The binder covers an edge strand of the bacterial UPF0102 protein Ppro_1186, together with the loop that follows it and one face of a neighbouring helix.

Target sequence: MKRPGDGRQESPSSTARPDNRNTGSRGEEIATSFLGQQGYRILERNFRCKGGELDIVARAPGERSLVFVEVKTRRDRSYGPPQLAVTPFKQRQISKAALTWLSRNHLHDSQARFDVIAILLEDGGRHSIEHIVNAFELAY

Starting binder: MSRSKYRIRVTYEGPGNEEVHMIYQGPLSGFPSEEAAERFRDEKFPRLLAELAGAPGLEVEIERID

Structure prediction before any mutation:
């Protein structure tokens, strides 16, 4: 038995936004702009390989060290514990991708660190930024 | 139980009125003592603070992680 079309259906996701995945993309753009303002040089974004991916690869200002940045984005509300830590499984995925990136770029002897940038999107277009430097060590 | 670990939190208001927290944990996910964090702050932060000079609400605190 079919219902006649529900003419009162809302179509909130069909607004003129270019991409319904904009929350994560918005957070990554905020993080990239923030790093640029701090003098980081962005080398790569959204790198993917077997077993992992990297959100941002950058070089810290005044340093030779490479920085692999994981971006976490959420909205201004709490679902429970504020666990913004990167899980051990995710740390291994990021580590694999970082080693792959270093190998492909012939930088496997470089010093590297892993940072997390947490973006809290707030109503009214505001946001806050938490940048955790050296958030975890290379994981195997 | 291992000893307490420490981190450095820098807080300021960014140019778009965003609240910014920069957290420095040291090489092992936390400085092993308050003194280690203080030494890192004293060695590394003068340039950072010069770059942030004039930022509203600029504060630097050393806090215990656990």

The binder's second strand pairs with target I129, H131 and V133 through backbone hydrogen bonds. All structures and binding effects here are computed, not measured. Each mutant is built from and compared with the reference, the best design so far, initially the starting binder.

## Mutant 1

What does I23→A/P27→E do to the binder?

Prediction: Predicted affinity falls sharply. In the reference, strand residue I23 rests against target E130 and I132, while loop residue P27 only grazes the target. The mutant cannot be placed reliably; lost packing is a plausible cause.

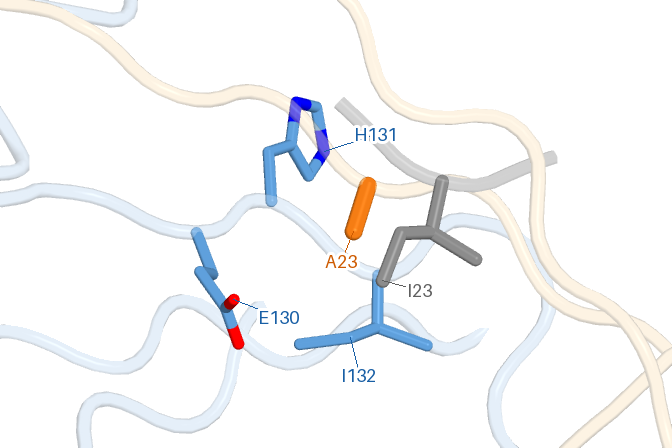
I23→A beside target E130, H131 and I132, with the old side chain gray, the new orange and target residues blue. Each close-up shows one of several predicted models, with close polar atoms joined by dashes; the text counts only contacts that most of the models share.

## Mutant 2

How does R9→N/E18→H fare?

Prediction: The pair is predicted to be very damaging. R9, on the binder's first strand, forms a salt bridge with target E130, and binder E18 lies against target H127. No dependable complex emerges, but neutral asparagine could not keep that charge pairing.

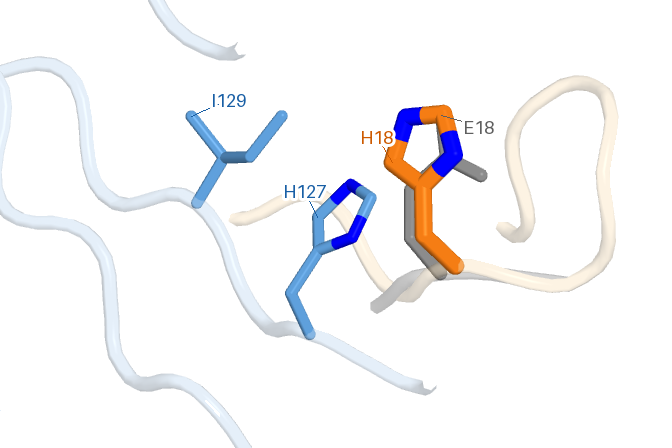
E18→H beside target H127 and I129.

## Mutant 3

What follows from Y12→P/E18→Q/L28→Q?

Prediction: Predicted binding is greatly reduced, and the binder's position becomes uncertain. Y12 normally hydrogen-bonds to target Q38. Proline lacks the hydroxyl and may distort the first strand, although the other changes could also contribute.

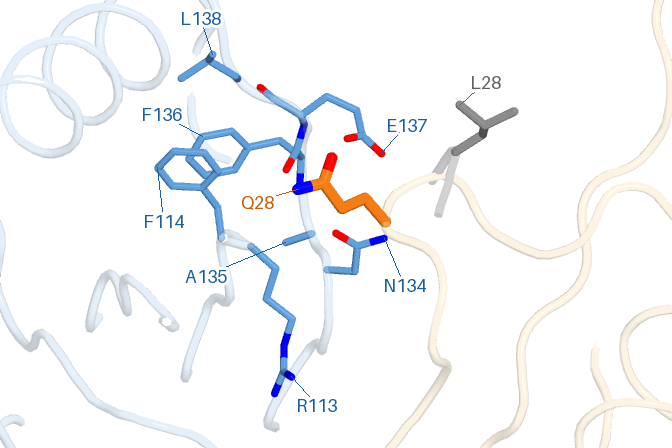
L28→Q, overlaid on the reference pose, near target N134, F136 and E137.

## Mutant 4

What happens with V20→A/I23→T?

Prediction: This is expected to reduce affinity severely. Binder V20 meets target F34, and binder I23 meets target I132. Both replacements offer less hydrophobic surface, a possible explanation in the absence of a trustworthy structure.

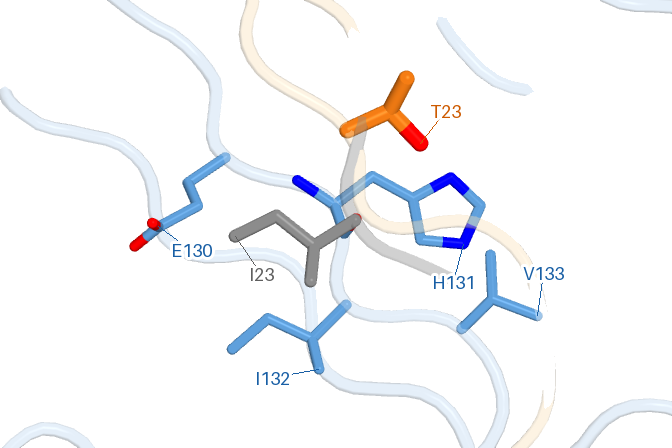
I23→T, overlaid on the reference pose, beside target E130 to V133.

## Mutant 5

How does I23→A/P27→D compare?

Prediction: Predicted affinity falls steeply, with no settled binding mode. As in mutant 1, a trimmed strand side chain accompanies a new acid near target E137, so lost packing cannot be separated from possible repulsion.

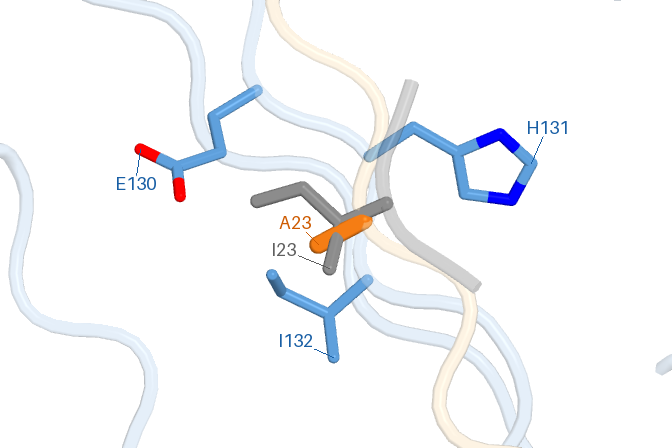
I23→A beside target E130, H131 and I132.

## Mutant 6

What is the effect of R9→M/I23→L/L48→Q?

Prediction: Predicted binding is reduced. Methionine cannot form the salt bridge to target E130, and leucine branches differently beside target I132. Binder helix residue L48 has no lasting target contact to lose. The new contacts are uncertain.

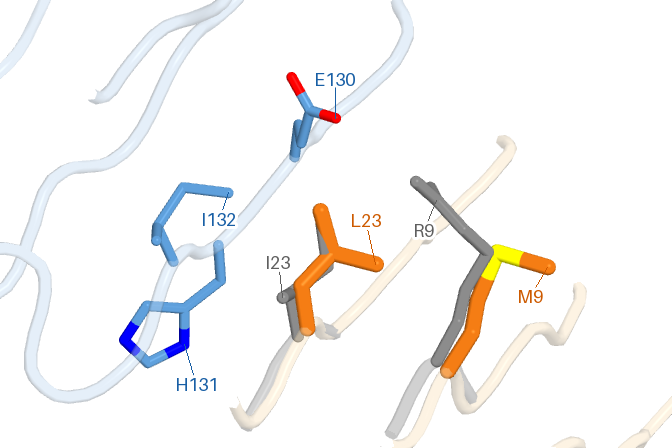
I23→L and R9→M near target E130, H131 and I132.

## Mutant 7

What about E18→Q/V20→A/I23→M?

Prediction: The combination is predicted to be highly damaging. It alters three second-strand residues that touch target H127, F34 and I132, respectively. With no reliable fit to inspect, the loss cannot be traced to any one.

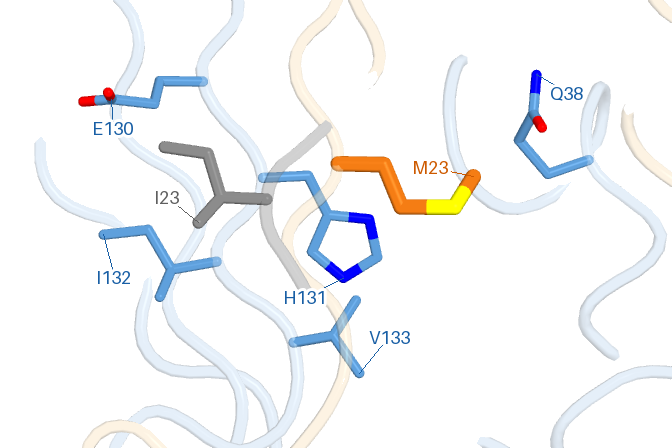
I23→M, overlaid on the reference pose, near target E130 to V133.

## Mutant 8

Where does Y12→N/M22→Y lead?

Prediction: Predicted affinity falls a long way. Both original residues face the target helix, at Q38 and F34. Asparagine may be too short to reach, and tyrosine too bulky to fit, though the mutant's placement is unresolved.

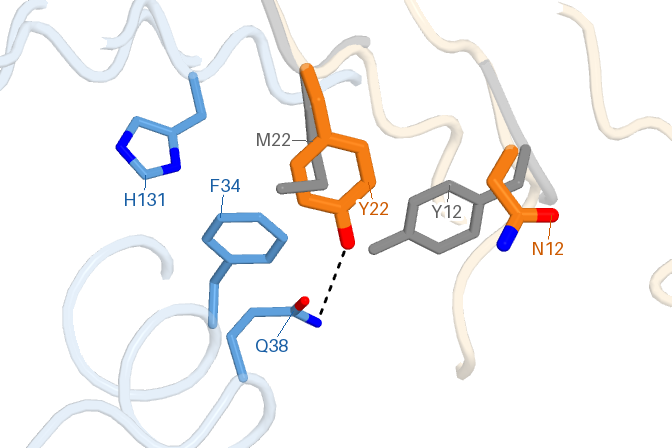
M22→Y and Y12→N near target F34, Q38 and H131.

## Mutant 9

How does the binder respond to E18→K/E19→Q/I23→F?

Prediction: Its predicted binding is much reduced, and no convincing complex forms. The charge reverses beside target H127, and a large ring arrives near target I132; either might fit poorly. Binder E19 pairs through its backbone, which glutamine could in principle preserve.

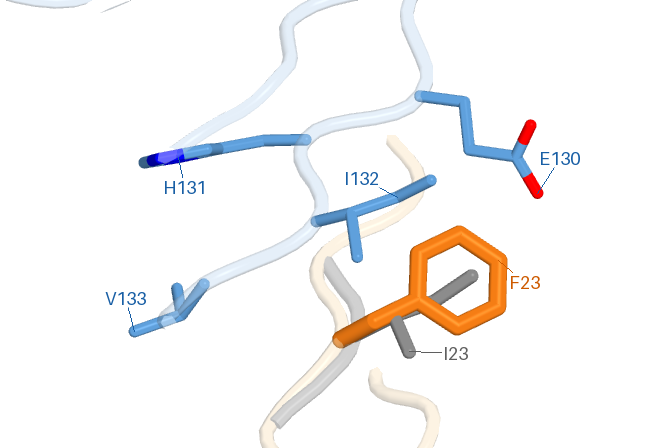
I23→F, overlaid on the reference pose, beside target E130 to V133.

## Mutant 10

What does H21→I/I23→A bring?

Prediction: It is expected to reduce affinity markedly. Both original side chains lean on target E130, and the mutant has no clear placement. Every mutant carrying I23→A fares badly, though none tests it alone.

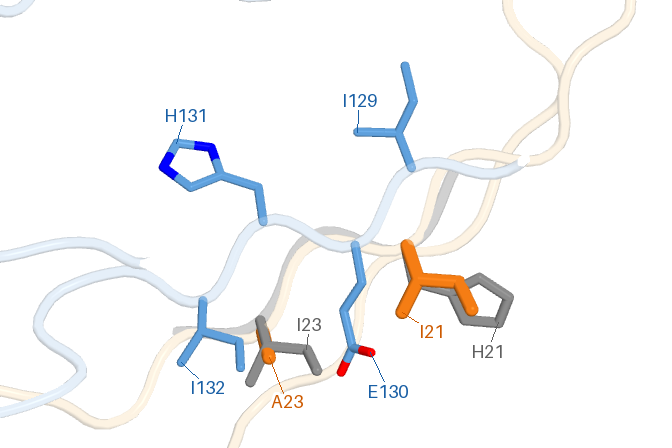
I23→A and H21→I along target I129 to I132.

## Mutant 11

What results from H21→I/G26→L?

Prediction: Predicted affinity falls. I21 keeps the strand pairing, but L26 rests against target N134 where glycine made a backbone hydrogen bond. Binder R9 and I23 also lose their contacts with target E130. These losses seem to outweigh new packing of binder L28 against target N134 and E137.

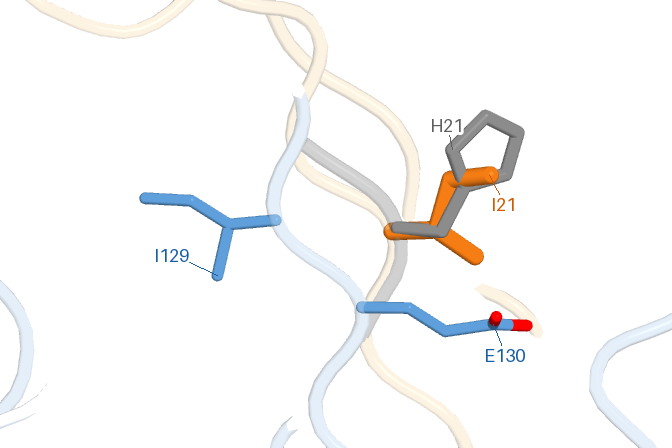
H21→I beside target I129 and E130.

## Mutant 12

How does P27→N/E51→P fare?

Prediction: Predicted binding is improved, and this mutant becomes the reference. Where proline only brushed the target, N27 makes a backbone hydrogen bond to target N134, and binder L28 settles against target E137. A more flexible loop may explain this. Binder helix position 51 has no persistent contact before or after, but could contribute indirectly.

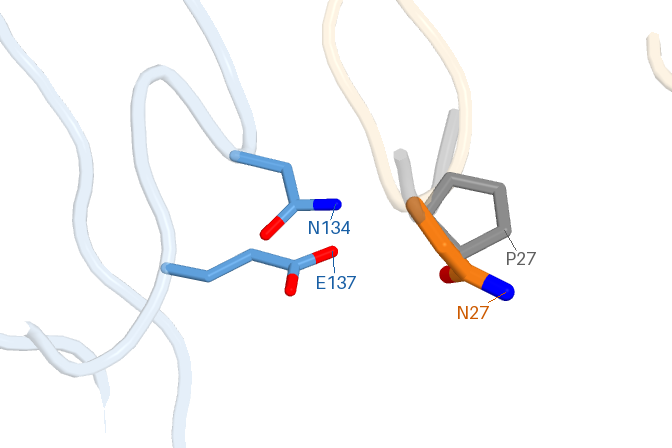
P27→N near target N134 and E137.

## Mutant 13

What happens with P15→V/E19→S/Y24→K?

Prediction: These changes are predicted to be severely damaging. Binder Y24 covers target V133, a hydrophobic partner that probably suits lysine less well. Binder P15 skims target Q37, and binder E19 pairs with target I129. The new arrangement cannot be modelled confidently.

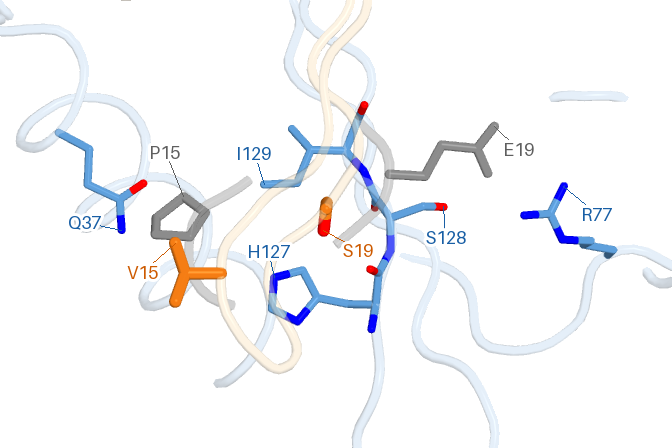
E19→S and P15→V, overlaid on the reference pose, near target Q37 and H127 to I129.

## Mutant 14

What is the effect of H21→Q/N27→Y/R47→V?

Prediction: Predicted affinity falls substantially, leaving the complex ill-defined. In the reference, binder helix residue R47 forms a salt bridge with target E63, which valine cannot make. The other changes may disturb contacts with target E130 and N134.

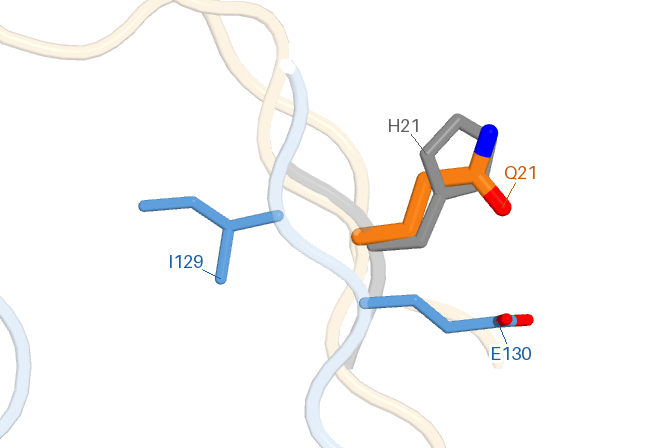
H21→Q beside target I129 and E130.

## Mutant 15

How does Y12→K/V20→I/H21→F compare?

Prediction: Predicted binding is strongly reduced. The tyrosine that hydrogen-bonds to target Q38 is gone, and larger side chains replace those touching target F34 and E130. Crowding is conceivable, but no reliable structure supports it.

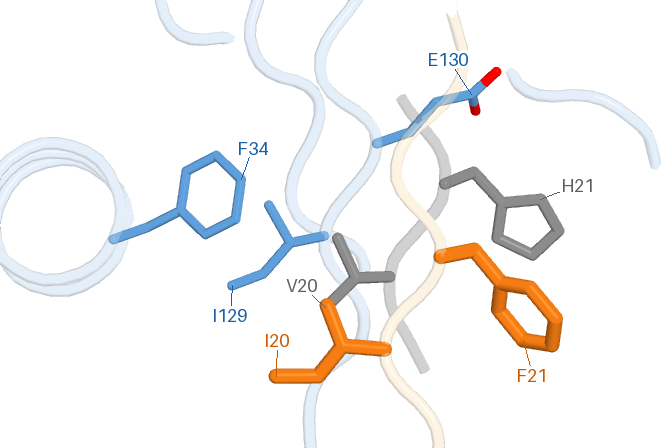
H21→F and V20→I near target F34, I129 and E130.

## Mutant 16

What follows from R9→V/I23→M?

Prediction: The pair is expected to reduce affinity greatly. M23 retains isoleucine's contacts, but V9 loses the salt bridge to target E130, a likely contributor. Binder H21 and L28 also release target E130 and E137. New contacts from binder M22 and P51 to target H131 and Q38 apparently cannot compensate.

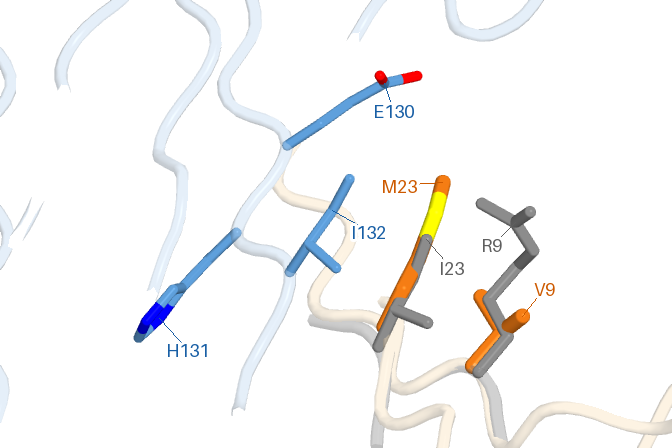
I23→M and R9→V near target E130, H131 and I132.

## Mutant 17

What about R9→E/P15→D?

Prediction: Predicted affinity falls sharply, and no clear binding mode remains. An acid replaces the arginine that pairs with target E130, probably turning attraction into repulsion. The loop change near target Q37 may also matter.

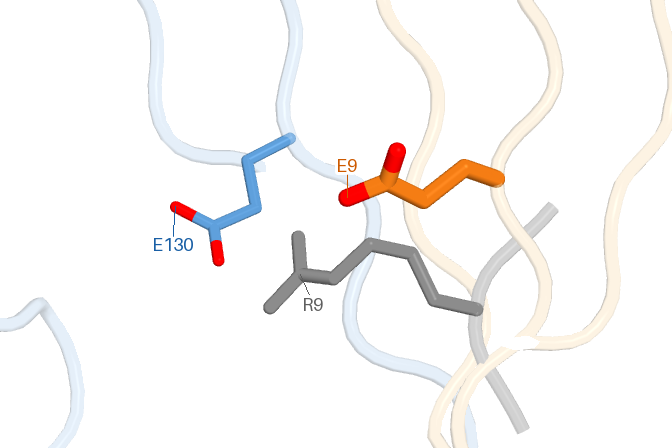
R9→E beside target E130.

## Mutant 18

Where does H21→N/M22→I lead?

Prediction: The pair is predicted to be advantageous, and both changes enter the reference. N21 preserves the backbone bonds to target I129 and H131 and the contact with target E130. I22 still meets target F34 and now also touches target H131. Its branched, strand-favouring side chain may fit this space better, though neither change is tested alone.

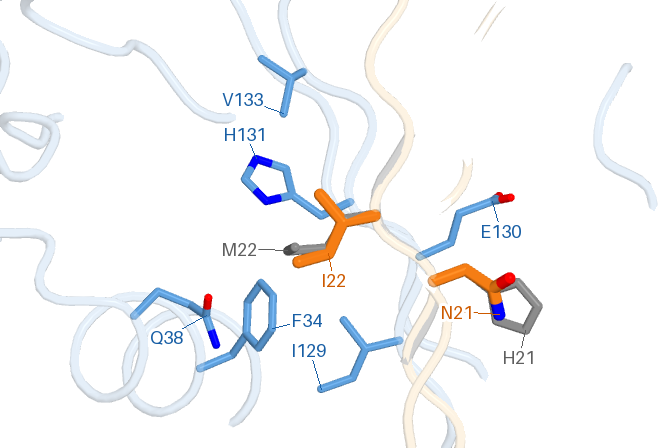
H21→N and M22→I near target F34, I129, E130 and H131.

## Mutant 19

What does E18→Y/L28→A/L52→A do?

Prediction: Predicted affinity rises, and all three changes are kept. Y18 maintains the contact with target H127, adds packing against target I129 and hydrogen-bonds to target Q37, roles suited to a ring bearing a hydroxyl. A28 still touches target F136 and E137 while gaining backbone hydrogen bonds to target N134 and E137, perhaps because a smaller side chain lets the loop approach.

A52 gives up a marginal contact with target Q38, against which binder P51 now rests, and binder Q25 gains a hydrogen bond to the backbone of target N134. The individual contributions remain unknown.

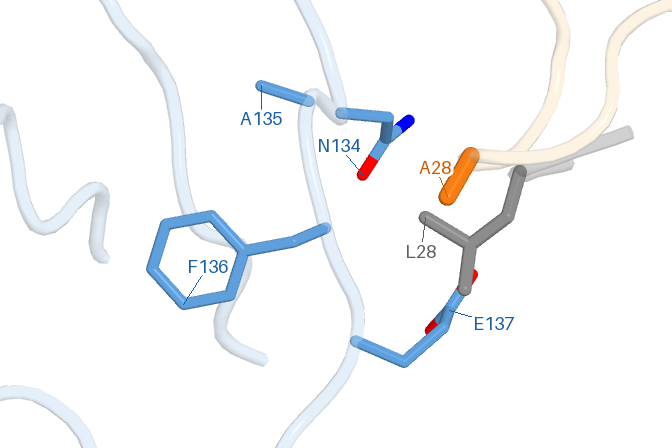
L28→A beside target N134 to E137.

## What the target wants

Mutant 19 is the best design overall, with predicted binding greatly improved over the start. It carries E18→Y/H21→N/M22→I/P27→N/L28→A/E51→P/L52→A.

Final binder: MSRSKYRIRVTYEGPGNYEVNIIYQGNASGFPSEEAAERFRDEKFPRLLAPAAGAPGLEVEIERID

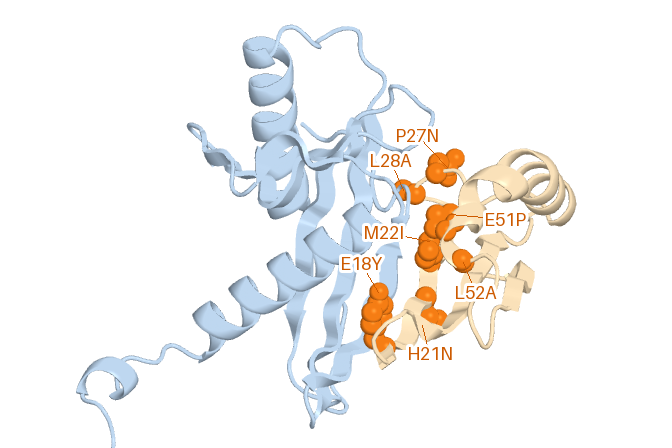
The final complex, with the target pale blue, the binder pale orange and side chains that differ from the start as orange spheres.

The predictions favor a binder strand whose positions 19, 21 and 23 pair with the target's edge, supported by hydrophobic side chains: V20 and I22 against target F34, I23 against target I132, and Y24 against target V133. Around this core they favor a positive residue at 9 and a compact polar one at 21 beside target E130, with tyrosines at 12 and 18 reaching target Q38 and Q37. In the binder loop, G26, N27 and A28 offer backbone hydrogen bonds to the target around N134.

The predictions disfavor combinations that remove the charge at binder position 9, replace Y12, V20 or I23, or put lysine at 24. Because every mutant combines changes, these preferences are inferred from patterns and not established residue by residue.